The target was a copper-binding protein from Pseudomonadota: MDMKPSTQASQAAKPVTAEIKKIDLQAGKVTLKHGPIENLGMPAMTMAFPVKDAGSLKSFKEGDPVNAVFGQASGTATVPELRRR

The starting design was an 88-residue minibinder: LSKKERAKALLMRMAEFMIKQNGMVDAKKVRKAKRDMSKVFDDMLDNRSMDGVEKKIEKIFLKYFGKLPDDFEDMMEQFEEALEAYLN

Predicted starting complex, target first:
């Protein structure tokens, strides 16, 4: 009987502490000053990220402290979840 | 890794993510841009100065991609912050 490959390699990404620096509703992007993003191997940076639902950004403001969950779509880092702290 | 090697790795990683995030995905052009930026970062760290760095990085983006990243000014600020951290 073959052992299954480990299924724990697909654990959900942990939230990353960040600050909102800019919101671009028309482009559907948020600029975040974020801590290291381990699941992407990304260092602490300030960078713009597309969000899946641009309308969700209407509830946020520049300067908001947030927790962000990062993923990838088509090789581009994305923010599937953004929550005010 | 030495302090310089860690600073260089950070600068290269930041540049890689900025290139990727701006849709600059041609592997040959990306490889060449990274090679040229590597030299710019070596000089920046050796000279302990941002002098001329912005113009050199701008020329690299225009040469290989024909445009600048949307967040080019933010990128330059981050490089300056990384240099300041290296100097301290």
């Amino acid at each position: 009987m073959d052992m299954k490959p480990s299924t724990q390699a697909s654990q959900a990404a942990k939230p990353v502490t960040a600050e909102i620096k800019k919101i671009d509703l028309q482009a559907g992007k948020v600029t975040l000053k974020h801590g290291p993003i381990e699941n992407l191997g990304m260092p602490a940076m300030t960078m713009a990220f597309p969000v899946k639902d641009a309308g969700s950004l209407k509830s946020f403001k520049e300067g908001d402290p947030v927790n962000a969950v990062f993923g990838q779509a088509s090789g581009t880092a994305t923010v599937p979840e953004l929550r005010r702290r | 890794l030495s302090k310089k090697e860690r600073a260089k790795a950070l600068l290269m990683r930041m540049a890689e993510f900025m290139i990727k995030q701006n849709g600059m995905v041609d592997a040959k052009k990306v490889r060449k841009a990274k090679r040229d930026m590597s030299k710019v970062f070596d000089d920046m760290l050796d000279n302990r100065s941002m002098d001329g760095v912005e113009k050199k990085i701008e020329k690299i983006f225009l040469k290989y991609f024909g445009k600048l990243p949307d967040d080019f000014e933010d990128m330059m600020e981050q490089f300056e912050e990384a240099l300041e951290a290296y100097l301290n």

The site combined several target strands with a loop and included three methionines, Met42, Met45 and Met47. The binder's first helix lay against these, while its Asp70 and Gln78 reached neighbouring strand residues.

Nothing was measured in the laboratory: all structures and outcomes were computational predictions. Each mutant was made from, and compared with, the best binder design so far, called the parent.

## Mutant 1: positions 14 and 78

The predicted affinity conferred by tyrosine in place of Met14 and threonine in place of Gln78 trailed the parent's by far. Both original residues had touched target Met45, and Gln78 had hydrogen-bonded to the backbone of target Thr46. The mutant could not be placed reliably, and neither edit could be blamed alone.

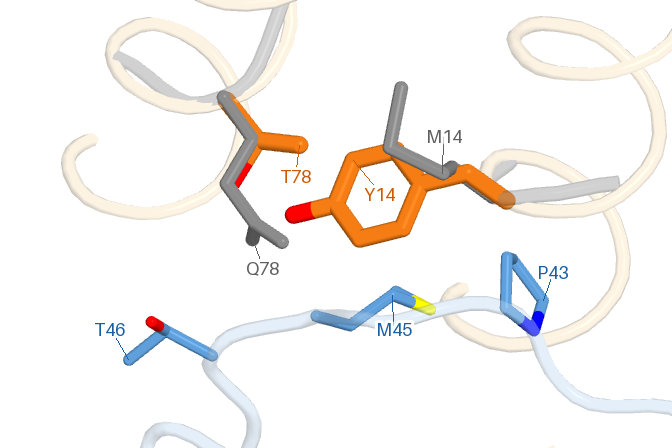
Tyr14 and Thr78 overlaid on the parent's pose near target Pro43, Met45 and Thr46, with old side chains gray, new ones orange and target residues blue. The close-ups each come from a single predicted structure, whose polar contacts are dashed; only those that persist from model to model count as bonds in the text.

## Mutant 2: position 78

With arginine in place of Gln78, modelled recognition of the target was far poorer than in the parent. No dependable binding mode emerged, suggesting that a long, positive side chain fitted badly against target Met45 and Thr46.

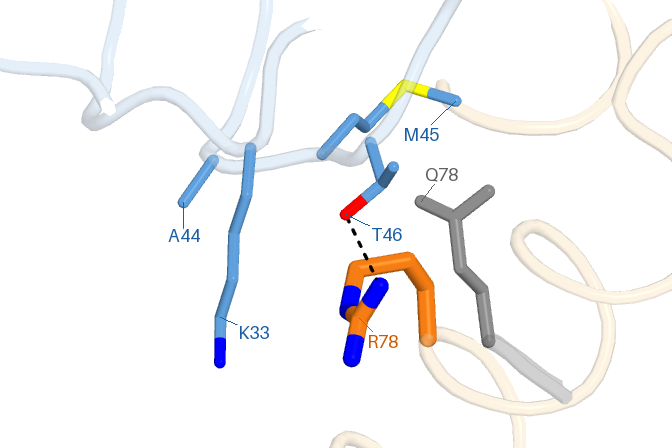
Arginine in place of Gln78, beside target Lys33, Met45 and Thr46.

## Mutant 3: positions 17 and 71

Relative to the parent, asparagine in place of Phe17 and glycine in place of Asp71 were predicted to strongly disfavor complex formation. Phe17 had covered target Gly41, Met42, Pro43 and Met47, whereas Asp71 had only grazed the target. Losing the ring was plausibly the greater cost, although the mutant's placement was uncertain.

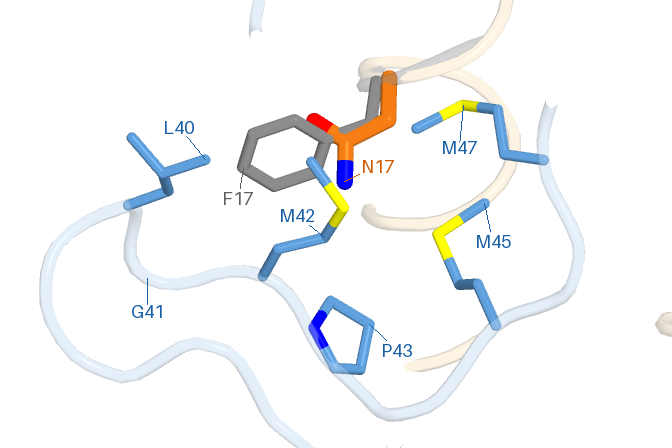
Asparagine in place of Phe17, overlaid on the parent's pose near target Met42, Pro43 and Met47.

## Mutant 4: positions 37 and 51

According to the structural model, isoleucine in place of Met37 and lysine in place of Asp51 left binding about the same. Neither position touched the target consistently, before or after, and the parent was kept.

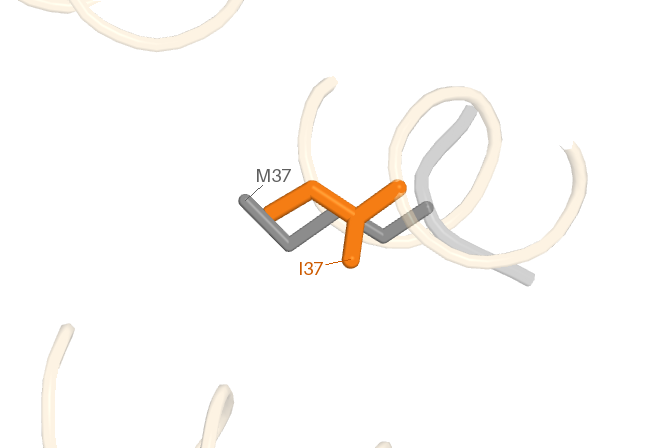
Isoleucine in place of Met37, with no target residue close enough to draw.

## Mutant 5: position 74

The mutant with phenylalanine in place of Asp74 was a far stronger predicted binder than its parent. The aspartate had made no lasting contact, but the ring rested on target Lys21, Thr31 and Thr46. Threonine methyl groups and lysine's hydrocarbon stem offer nonpolar surface, which the ring probably buried. Binder Asp71 also gained a salt bridge to target Lys22 and a hydrogen bond to target Thr31, while binder Gln21 reached target Phe49. This mutant became the parent.

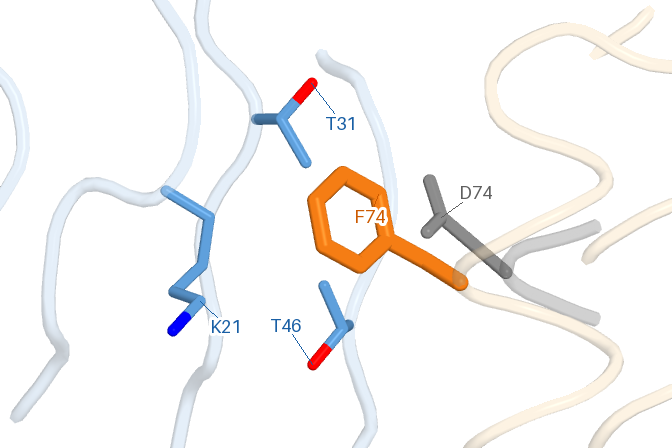
Phenylalanine in place of Asp74, beside target Lys21, Thr31 and Thr46.

## Mutant 6: positions 70 and 78

The computed affinity conferred by glutamate in place of Asp70 and aspartate in place of Gln78 exceeded the parent's. Glu70 kept the salt bridge to target Lys29 and added contact with target Ala48, though it sat near the like charge of target Asp24. Asp78 preserved glutamine's contacts and added a hydrogen bond to the side chain of target Thr46. Binder Gln21 lost touch with target Phe49. Either edit could have supplied the gain, and both were carried forward.

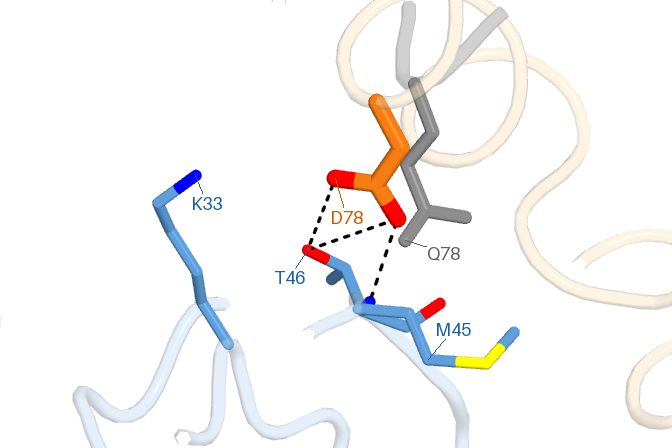
Aspartate in place of Gln78, beside target Lys33, Met45 and Thr46.

## Mutant 7: position 21

With tyrosine in place of Gln21, predicted recognition was poorer than in the parent. Glutamine had hydrogen-bonded to the target backbone at Ala48 and Ala77. Tyrosine bonded to target Thr78 instead, apparently a poor exchange, and binder Phe17 lost contact with target Met47.

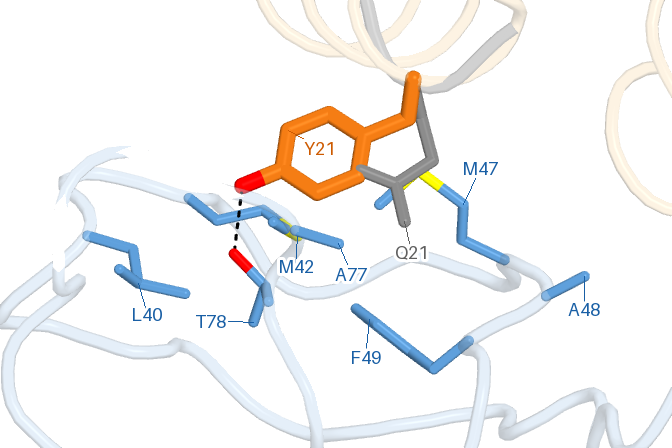
Tyrosine in place of Gln21, near target Met47, Ala48, Ala77 and Thr78.

## Mutant 8: position 13

Relative to the parent, isoleucine in place of Arg13 seemed to leave modelled complex formation unaffected. Contact with target Pro43 survived, while the hydrogen bond to the backbone of target Gly41 disappeared, so that bond probably contributed little. Arg13 was retained.

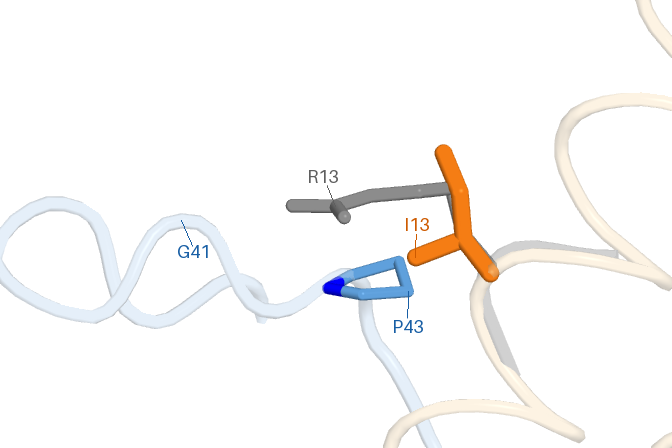
Isoleucine in place of Arg13, beside target Gly41 and Pro43.

## Mutant 9: position 78

According to the structural model, tryptophan in place of Asp78 greatly decreased binding. Aspartate had fitted against target Met45 and Thr46, but the mutant found no convincing pose. As with arginine, excess bulk was a likely cause.

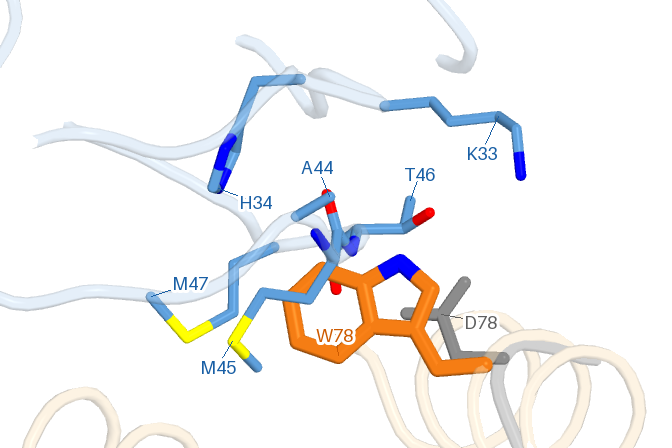
Tryptophan in place of Asp78, overlaid on the parent's pose near target Lys33, Met45 and Thr46.

## Mutant 10: position 21

The mutant with isoleucine in place of Gln21 was a weaker predicted binder than its parent. Isoleucine still touched target Met47, but its side chain could form no hydrogen bonds, and binder Phe17 again lost that methionine. Glutamine's value thus appeared to lie in its amide.

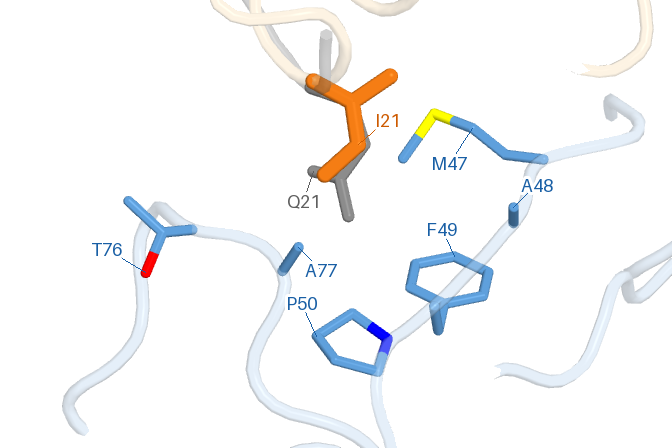
Isoleucine in place of Gln21, near target Met47, Ala48 and Ala77.

## Mutant 11: positions 17 and 21

The expected affinity conferred by serine in place of Phe17 and histidine in place of Gln21 trailed the parent's. Serine reached only target Met42 and Met45, and histidine touched target Met47 without glutamine's backbone bonds. Either loss could have mattered.

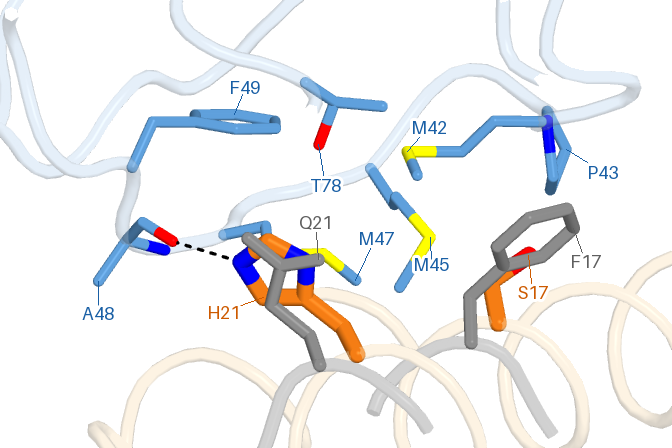
Serine in place of Phe17 and histidine in place of Gln21, near target Met42, Met45 and Met47.

## Mutant 12: positions 17 and 71

With tyrosine in place of Phe17 and glutamine in place of Asp71, computed recognition was far poorer than in the parent. Tyrosine bonded to the target backbone at Leu40 and Gly41 but left target Met47. Gln71 traded polar links with target Lys22 and Thr31 for contact with target Met47 and Ala48. Binder Gln21 and Glu70 both lost that alanine, although binder Asp78 gained a salt bridge to target Lys33. The new bonds apparently could not offset these losses.

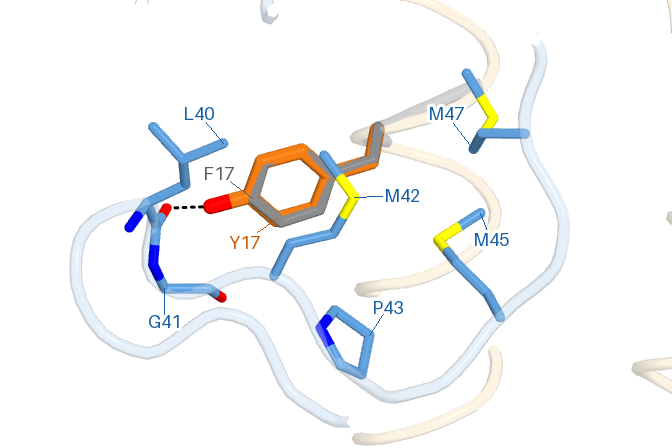
Tyrosine in place of Phe17, near target Leu40, Gly41 and Met47.

## Mutant 13: positions 14 and 78

Relative to the parent, leucine in place of Met14 and alanine in place of Asp78 were predicted to strongly disfavor complex formation. Leucine still met target Met45, but alanine held neither that residue nor target Thr46. Among other shifts, binder Met18 also lost target Met45. The contacts pointed toward position 78, though its effect was not isolated.

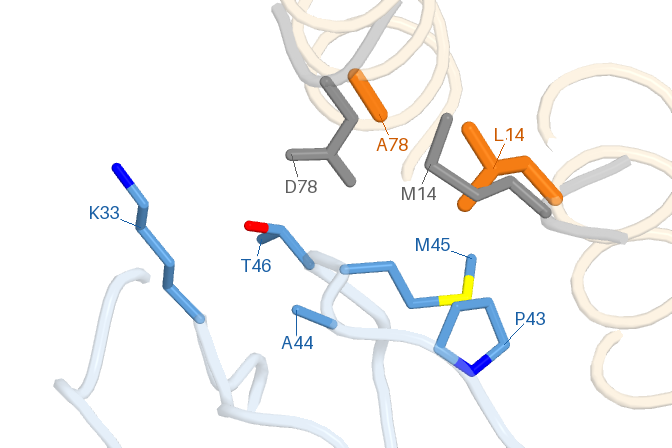
Leucine in place of Met14 and alanine in place of Asp78, near target Met45 and Thr46.

## Mutant 14: positions 14 and 81

According to the structural model, valine in place of Met14 and aspartate in place of Glu81 left binding essentially unchanged. The shorter side chains preserved, respectively, contact with target Met45 and a salt bridge to target Lys33. Neither edit was kept.

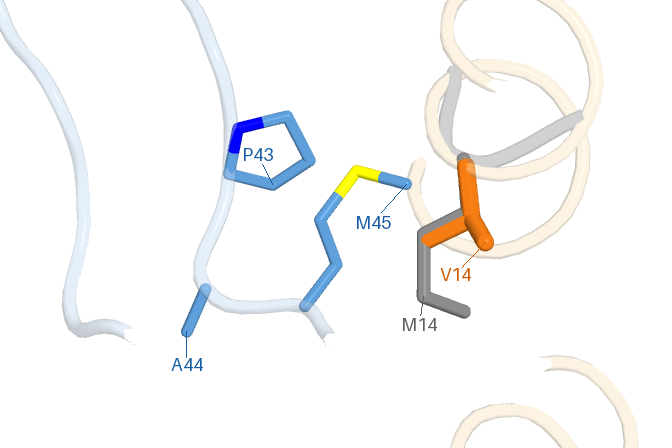
Valine in place of Met14, beside target Pro43, Ala44 and Met45.

## Mutant 15: position 74

The mutant with tyrosine in place of Phe74 was predicted to bind about as well as its parent. Both rings lay on target Lys21, Thr31 and Thr46, so the hydroxyl seemed to add little. Phe74 stayed.

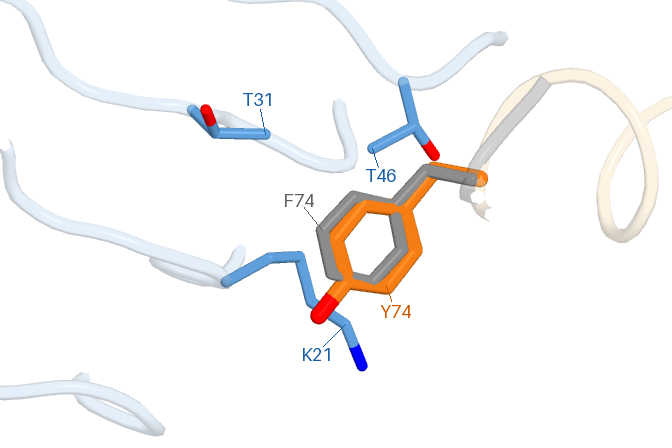
Tyrosine in place of Phe74, beside target Lys21, Thr31 and Thr46.

## Mutant 16: positions 74 and 78

The modelled affinity conferred by aspartate in place of Phe74 and serine in place of Asp78 fell far below the parent's. Asp74 touched target Thr31 and Thr46 but missed Lys21, while Ser78 kept only the bond to the target's Thr46 backbone. Binder Phe17, Gln21 and Glu70 also lost contacts. Given mutant 5, removing the ring probably explained part of the drop.

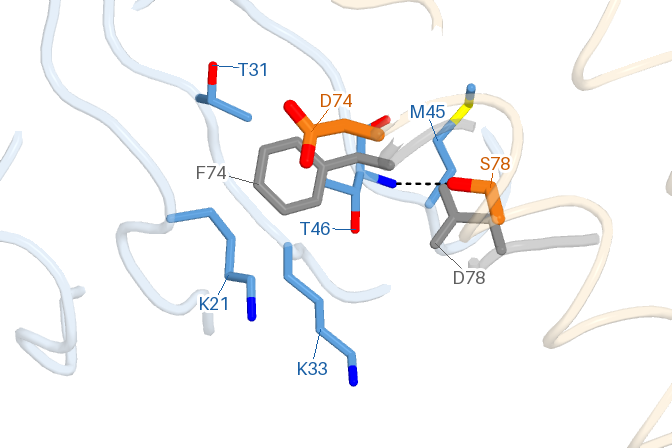
Aspartate in place of Phe74 and serine in place of Asp78, near target Lys21, Thr31 and Thr46.

## Mutant 17: position 18

With glutamine in place of Met18, predicted recognition roughly equalled the parent's. Glutamine maintained contact with target Met45 and Met47 and added a hydrogen bond to the backbone of target Thr46. The cost of stripping water from the amide may have cancelled that gain, and Met18 remained.

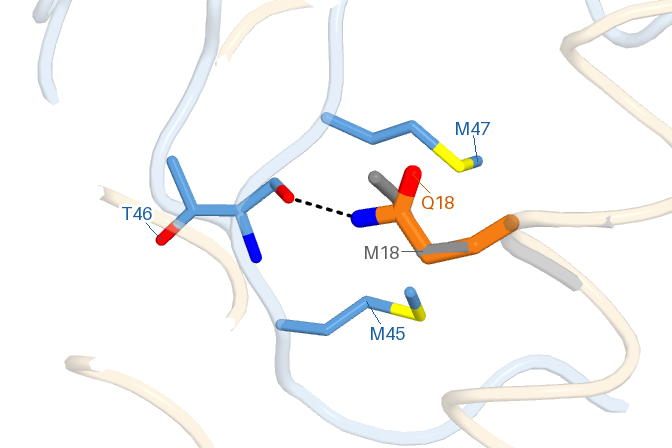
Glutamine in place of Met18, beside target Met45, Thr46 and Met47.

## What the predictions favored

The best design carried Glu70, Phe74 and Asp78, and was predicted to bind far better than the start: LSKKERAKALLMRMAEFMIKQNGMVDAKKVRKAKRDMSKVFDDMLDNRSMDGVEKKIEKIFLKYFGKLPEDFEFMMEDFEEALEAYLN

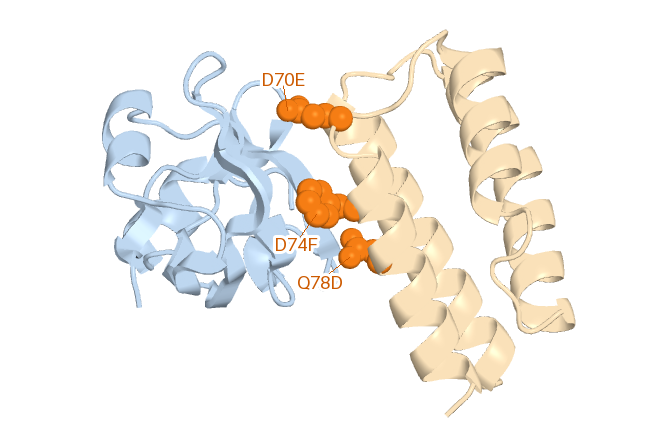
The final complex, with the target pale blue, the binder pale orange and side chains that differ from the start as orange spheres.

The predictions favored an aromatic ring at binder position 74, over target Lys21, Thr31 and Thr46, and glutamine at binder position 21, bonding to the target backbone. At binder position 78 they favored a modestly sized hydrogen-bonding partner for target Thr46, either aspartate or glutamine. The best design also set Phe17 on the target's methionine patch and acidic residues at 70, 71 and 81 opposite target lysines, although none of these was edited alone.

Binder positions 13, 14 and 18 tolerated some replacements that preserved their packing. The choices to avoid were arginine or tryptophan at 78, tyrosine or isoleucine at 21, and aspartate at 74. On the less certain evidence of paired edits, the predictions also argued against replacing Phe17 or Asp71, or putting alanine, serine or threonine at 78.